HIV-1 protease poses a mixed chemical problem: at this site, a greasy, glycine-rich flap with exposed backbone lies beside a polar cleft bearing acidic side chains. A binder has to cover the nonpolar surface while supplying partners for the polar groups it buries.

Target sequence: PQITLWQRPIVTIKIGGQLREALLNTGADDTVLEDIDLPGRWKPKLIVGIGGFVKVRQYEQVPIEIAGHKVVGTVLIGPTPSNIIGRNLMTQLGATLNF

Starting nanobody: QVQLVESGGGPVEAGGSLRLSCAASGRAAGAYLYAWFRQAPGKEREFLSVLNWSSGKTSIADSVKGRFTMSRDPAKITVYLQMNGLKPEDTAVYYCAAKVLRGDDFSYFRVESLDWGQGTQVTVSS

Co-folded model of the target and the binder:
Amino acid sequence: PQITLWQRPIVTIKIGGQLREALLNTGADDTVLEDIDLPGRWKPKLIVGIGGFVKVRQYEQVPIEIAGHKVVGTVLIGPTPSNIIGRNLMTQLGATLNF
Amino acid sequence: QVQLVESGGGPVEAGGSLRLSCAASGRAAGAYLYAWFRQAPGKEREFLSVLNWSSGKTSIADSVKGRFTMSRDPAKITVYLQMNGLKPEDTAVYYCAAKVLRGDDFSYFRVESLDWGQGTQVTVSS
């Protein structure tokens, strides 16, 4: 997909049968989403950002559709002020910056 | 090379104050965020505060809000943790951490992905 740089790149995602909006964020290592109930095993993880410190559930090999494109990767689920698609999934989309 | 060097720790009596410093050099100079954590013996590492380097804005953990404040000195590439009203339960090794690559206000990073200092011991006697 192509996204212009005039606005923050907010895309529709589908995960666990649920639709959400999320920001594509090249500054984020990981994908963090809130209020999604996923099946399967998870590991507790600790994350930090400008807004503070959060405990999350790390789910691996999660199928997720981002802007209509199906990928599989690691998703951190926990309270976050915004849903973020990080580089771990953007690389799976084949996202590139072209000049 | 990333280098964060904490200083200012030591023994202090209950009710006292200390100011910890974390000097950044190498890749850590000008990092996107800086954070303070502590770890008491036998306990997990505890988040204390985080500072956005460019704006100077901070977020402080509820457990120490009102007693601890975080600040920076851009000229020295140094962040500080001012600790007031110290209690014996504040006894711990205090760690500075940083994330060099820029994120936005919505970016979160796993604590294991941060660059860490070696820590400075704070011991609060009753």

Numbering runs sequentially along each chain rather than following an antibody scheme. All structures and binding changes here are computed, and none is confirmed by measurement. Each design alters the template, meaning the best binder so far.

According to the structural model, design 1, p.Leu33Ser with p.Tyr108Met, sharply decreases binding. In the template, CDR1's Leu33 rests on target Gly49 and Ile50, while CDR3's Tyr108 lies against target Ile47, Val48, Gly49, Val54 and Pro81. The variant has no reliable pose, but a small polar serine and a flexible methionine plausibly cover this nonpolar surface less well.

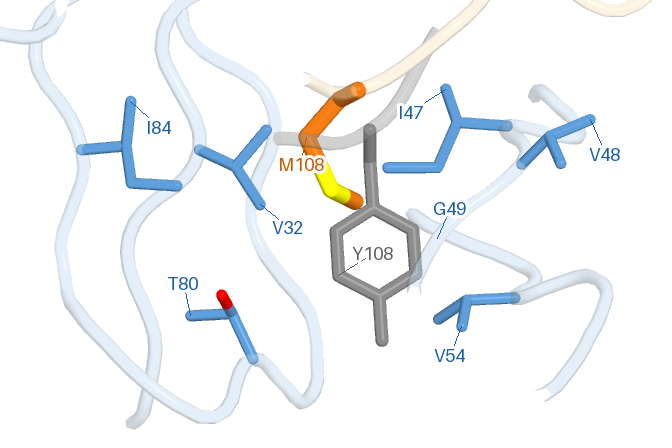
Here p.Tyr108Met is shown near target Ile47, Val48 and Val54, with the old side chain gray, the new one orange and target residues blue. In every panel, a dashed line is a polar contact in that particular model; the text goes by what most predictions agree on, which may be fewer bonds.

With the template as the baseline, p.Phe106Pro plus p.Tyr108Gly (design 2) greatly lowers predicted affinity. The binder's Phe106 normally meets target Pro81, Ser82 and Ile84. The new placement is uncertain; removing both rings probably leaves gaps, and proline and glycine may also reshape CDR3.

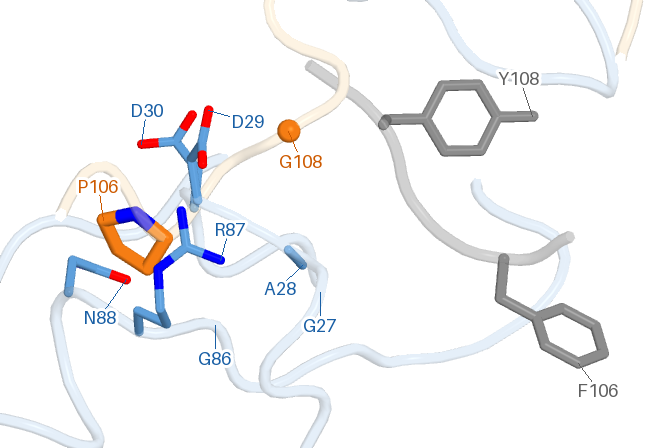
The p.Tyr108Gly, p.Phe106Pro variant is overlaid on the template's pose, with target Gly27, Asp29 and Arg87.

Design 3 carries p.Phe109Tyr and p.Arg110Glu, and its computed affinity is seemingly lower than the template's. In CDR3, Phe109 leans on target Asp29 and pairs backbones with target Val48, while Arg110 salt-bridges target Asp30 and hydrogen-bonds to target Gln58. No dependable pose emerges. Glutamate could repel Asp30, outweighing any relief from removing a positive charge near target Lys45.

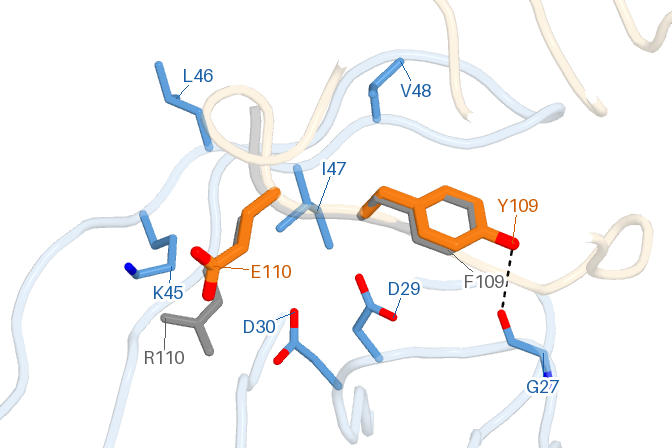
The changes p.Phe109Tyr and p.Arg110Glu appear with target Asp29, Asp30 and Lys45.

The predicted effect of p.Gly103Ile with p.Leu114Phe, design 4, is strongly detrimental. Both sit in CDR3, where Gly103 only grazes target Gly27 and Leu114 contacts target Val48. Added bulk at either position might crowd the loop, though the model cannot place this variant with confidence.

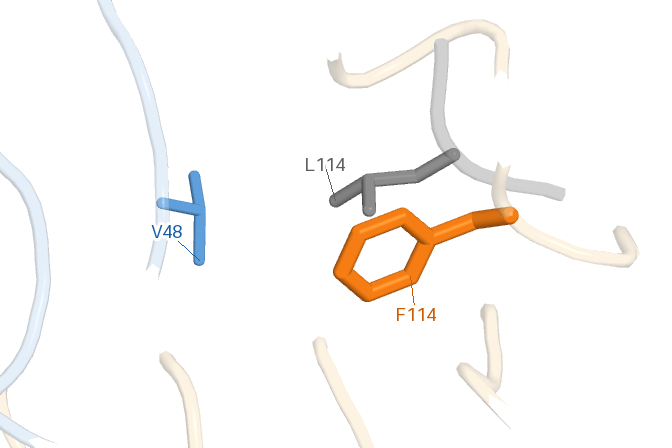
The change p.Leu114Phe is drawn beside target Val48.

Under p.Tyr108Val and p.Leu114Tyr, design 5, modelled binding is severely impaired, and the pose is unresolved. Valine likely cannot span the flap surface that the binder's Tyr108 covers, and a ring may fit against target Val48 less neatly than leucine does.

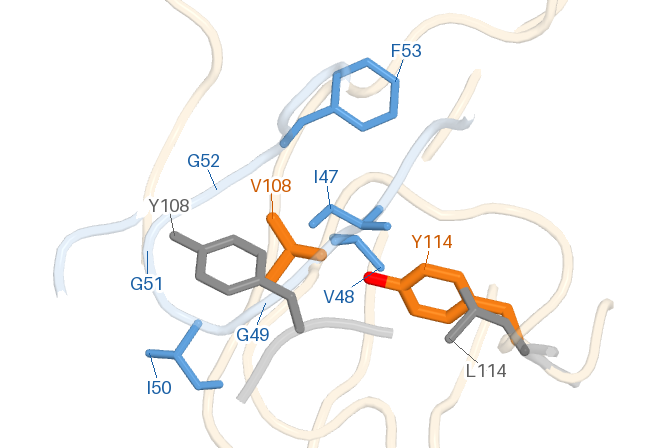
The p.Tyr108Val, p.Leu114Tyr variant is superposed on the template's pose, with target Ile47 through Phe53.

Design 6 joins p.Phe109Tyr to p.Leu114Arg and, according to the model, decreases binding greatly. Arginine brings a charge to the nonpolar contact with target Val48, a plausible cost. With no trustworthy pose, its effect cannot be separated from that of the new hydroxyl on the ring near target Asp29.

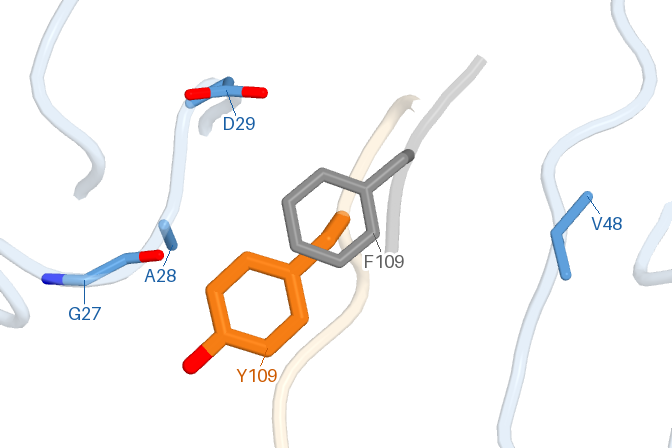
Here p.Phe109Tyr is seen with target Gly27, Asp29 and Val48.

Against the same baseline, p.Phe106Leu with p.Phe109Tyr (design 7) raises predicted affinity. The binder's Tyr109 keeps the old contacts with target Asp29 and Val48 and adds a hydrogen bond to the backbone of target Gly27. Leu106 retains only target Ile84 from phenylalanine's patch, while binder Ser107 gains contact with target Ala28. The added hydrogen bond may help, although neither change is tested alone. This result also points suspicion toward tyrosine's partners in designs 3 and 6. Both changes enter the template.

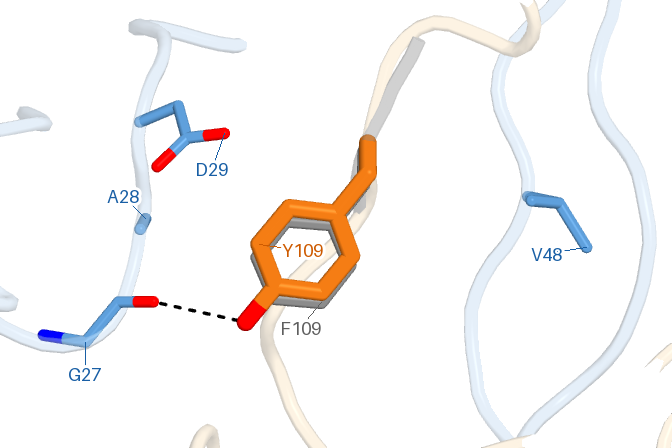
The change p.Phe109Tyr is shown among target Gly27, Ala28, Asp29 and Val48.

For design 8, p.Asn52Gln with p.Ser107Tyr, computed affinity appears far lower. CDR2's Asn52 sits against target Ile50, and CDR3's Ser107 hydrogen-bonds to target Asn25 beside Ala28. The resulting pose is doubtful, but tyrosine may be too large for serine's place in the cleft, and the longer glutamine could also interfere.

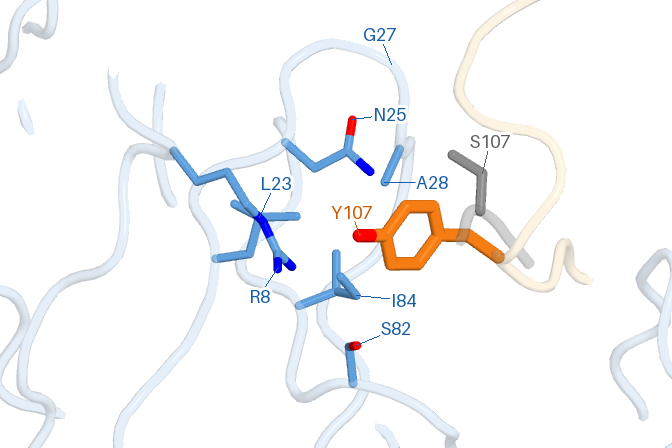
Here p.Ser107Tyr appears with target Leu23, Asn25 and Ala28.

The modelled effect of p.Leu106Tyr and p.Val111Met, design 9, is very unfavorable, with no settled pose. The binder's Leu106 touches target Ile84, while its Val111 rests on target Leu46 and hydrogen-bonds to that residue backbone to backbone. Valine's branched side chain favors such strand pairing, which methionine may support less well; tyrosine also brings a hydroxyl to a largely nonpolar patch.

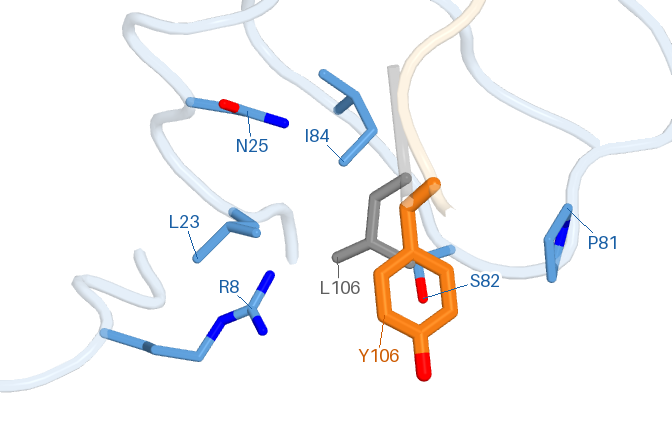
The change p.Leu106Tyr is drawn with target Pro81, Ser82 and Ile84.

Predicted binding under p.Leu106Met and p.Leu114Val, design 10, is heavily impaired. The original leucines contact target Ile84 and Val48, respectively, and the new arrangement is uncertain. Both replacements remain hydrophobic, which suggests that shape matters as well as greasiness.

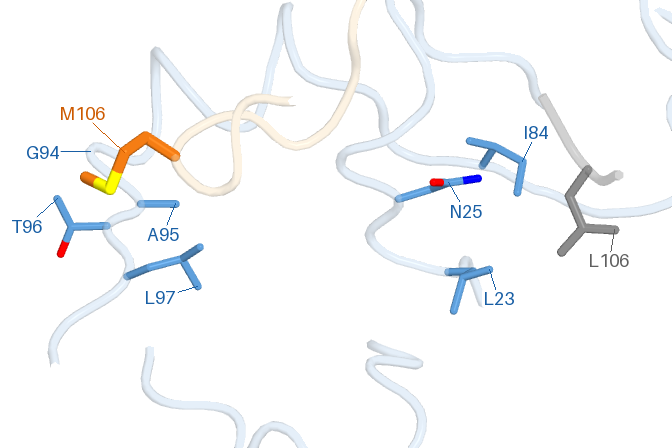
The p.Leu106Met variant is laid over the template's pose, with target Leu23, Asn25 and Ile84.

In the structural model, p.Tyr108Val with p.Val111Trp (design 11) decreases binding steeply and yields no credible pose. Shrinking the binder's Tyr108 probably uncovers the surface around target Ile47 and Val54, while bulky tryptophan may disturb the pairing with target Leu46.

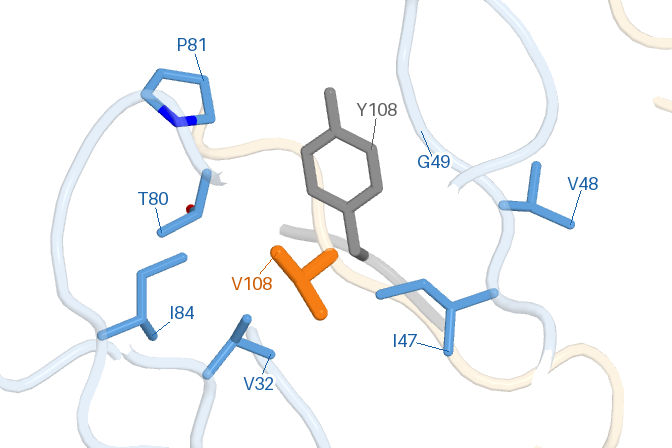
Here p.Tyr108Val is shown near target Ile47, Val48 and Pro81.

Relative to the template, design 12, p.Val50Leu with p.Tyr108Phe, lowers expected affinity by a wide margin. CDR2's Val50 nestles against target Val48 and Ile50, where leucine might be crowded. Phenylalanine removes only a hydroxyl, and the template shows no hydrogen bond from Tyr108 to the target. With the variant's pose unreliable, the contacts leave so large a loss unexplained.

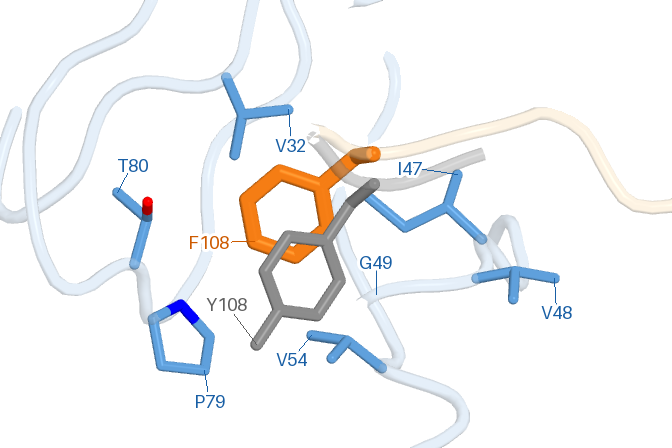
The change p.Tyr108Phe appears with target Ile47, Val54 and Thr80.

With p.Lys57Arg and p.Glu112Asp, design 13 seemingly has higher computed affinity. CDR2's Lys57 has no lasting target contact, whereas arginine reaches target Ile50. In CDR3, the shorter Asp112 keeps the salt bridge to target Lys45. Elsewhere, binder Ser59 gains a hydrogen bond to the backbone of target Ile50, and binder Val50 and Val111 pick up target Gly49 and Ile47, respectively. Together the changes may seat the flap more snugly, and both are carried forward.

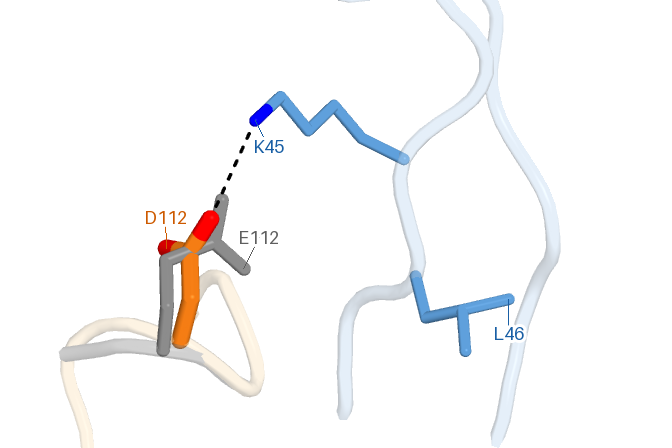
Here p.Glu112Asp is drawn with target Lys45 and Leu46.

The predicted effect of p.Ser59Leu plus p.Leu106Trp, design 14, is detrimental. The binder's Leu59 contacts target Gly51 and Gly52 but cannot make serine's hydrogen bond. Trp106, despite its size, merely brushes target Pro81 and Ile84. Framework Phe47 also loses target Gly52, and binder Val50 loses target Val48 and Gly49, suggesting that the extra bulk unseats the flap.

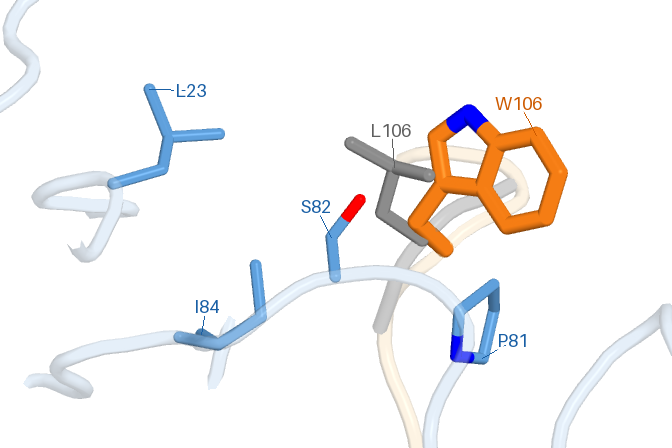
The change p.Leu106Trp is seen with target Leu23, Pro81 and Ile84.

Under p.Leu33Arg and p.Tyr108Phe, design 15, computed binding is greatly impaired, without a convincing pose. Arginine, like serine earlier, puts a polar group where the binder's Leu33 covers the flap tip at target Ile50. Phe108 has now accompanied two large losses, so tyrosine's hydroxyl may matter, though each partner could be responsible.

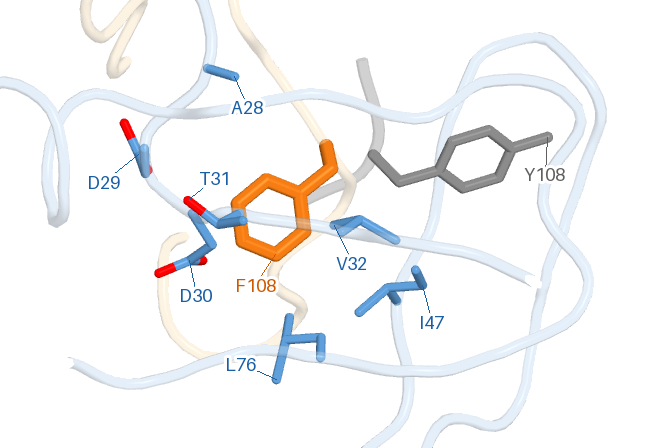
The p.Tyr108Phe variant is overlaid on the template's pose, with target Asp30, Val32 and Ile47.

According to the model, p.Asp104Val with p.Tyr108Arg (design 16) markedly decreases binding. Valine cannot reproduce the hydrogen bond from CDR3's Asp104 to target Asn25, and arginine brings charge to the hydrophobic patch around target Ile47. Either could explain the loss, but the pose is too uncertain to say.

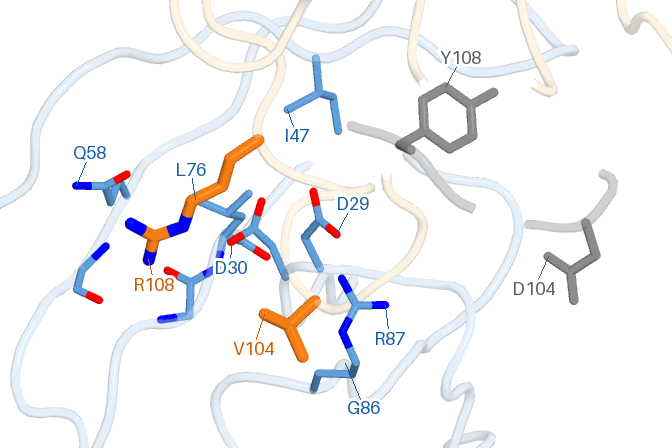
The p.Tyr108Arg, p.Asp104Val variant is superposed on the template's pose, with target Asp29, Asp30 and Ile47.

Taking the template as the baseline, p.Ser54Arg with p.Arg102Gln (design 17) raises predicted affinity. CDR2 position 54 makes no persistent target contact before or after, and CDR3 position 102 only skims target Gly27 as either residue. Direct contacts do not explain the gain. Both changes are kept.

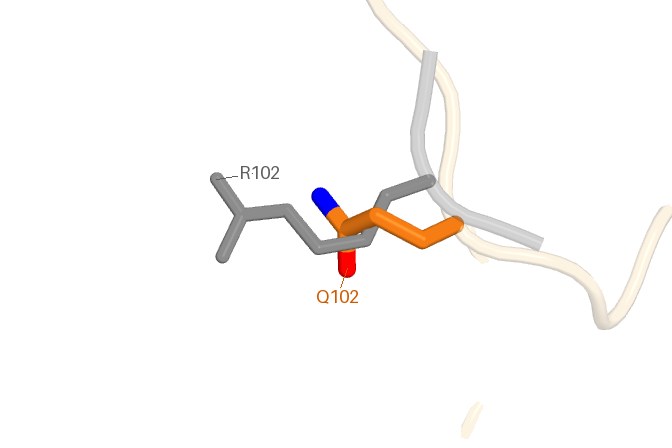
The change p.Arg102Gln is shown with no target residue close enough to draw.

Design 17 is the overall best, carrying p.Ser54Arg, p.Lys57Arg, p.Arg102Gln, p.Phe106Leu, p.Phe109Tyr and p.Glu112Asp. It is predicted to bind far better than the start, though its interface is modelled with only moderate confidence, and binder Arg57 and Leu106 no longer figure among its main contacts.

Final sequence: QVQLVESGGGPVEAGGSLRLSCAASGRAAGAYLYAWFRQAPGKEREFLSVLNWRSGRTSIADSVKGRFTMSRDPAKITVYLQMNGLKPEDTAVYYCAAKVLQGDDLSYYRVDSLDWGQGTQVTVSS

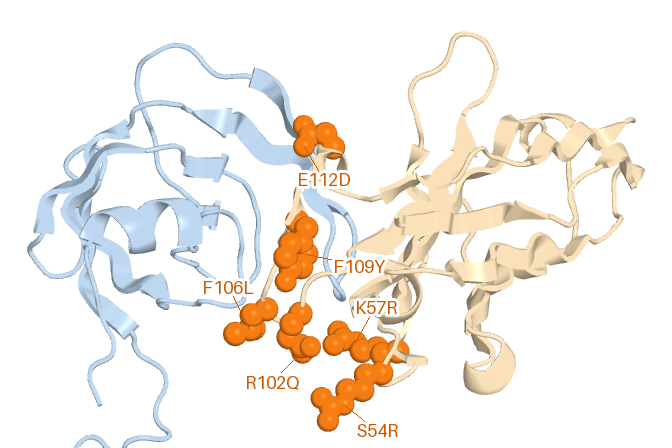
The whole final complex has the target in pale blue, the binder in pale orange and side chains that differ from the start as orange spheres.

The predictions favor a binder that pairs backbones with the target's flap through Tyr109 and Val111 and surrounds it with well-fitted, mostly nonpolar side chains: Tyr32, Leu33, Phe37, Phe47, Val50, Tyr108 and Leu114. Polar groups belong opposite specific partners. Binder Asp104 and the small Ser107 meet target Asn25, while the hydroxyls of binder Tyr109 and Ser59 reach the target backbone at Gly27 and Ile50. Binder Lys99 and Arg110 supply positive charge for target Asp29 and Asp30, and binder Asp112 supplies negative charge for target Lys45.

Because the changes come in pairs, individual preferences remain inferences. With that caveat, the predictions favor keeping leucine at binder position 106 and argue against replacing Tyr108 or Leu114, putting polar residues at 33, enlarging 59, 107 or 111, or facing target Asp30 with another acid.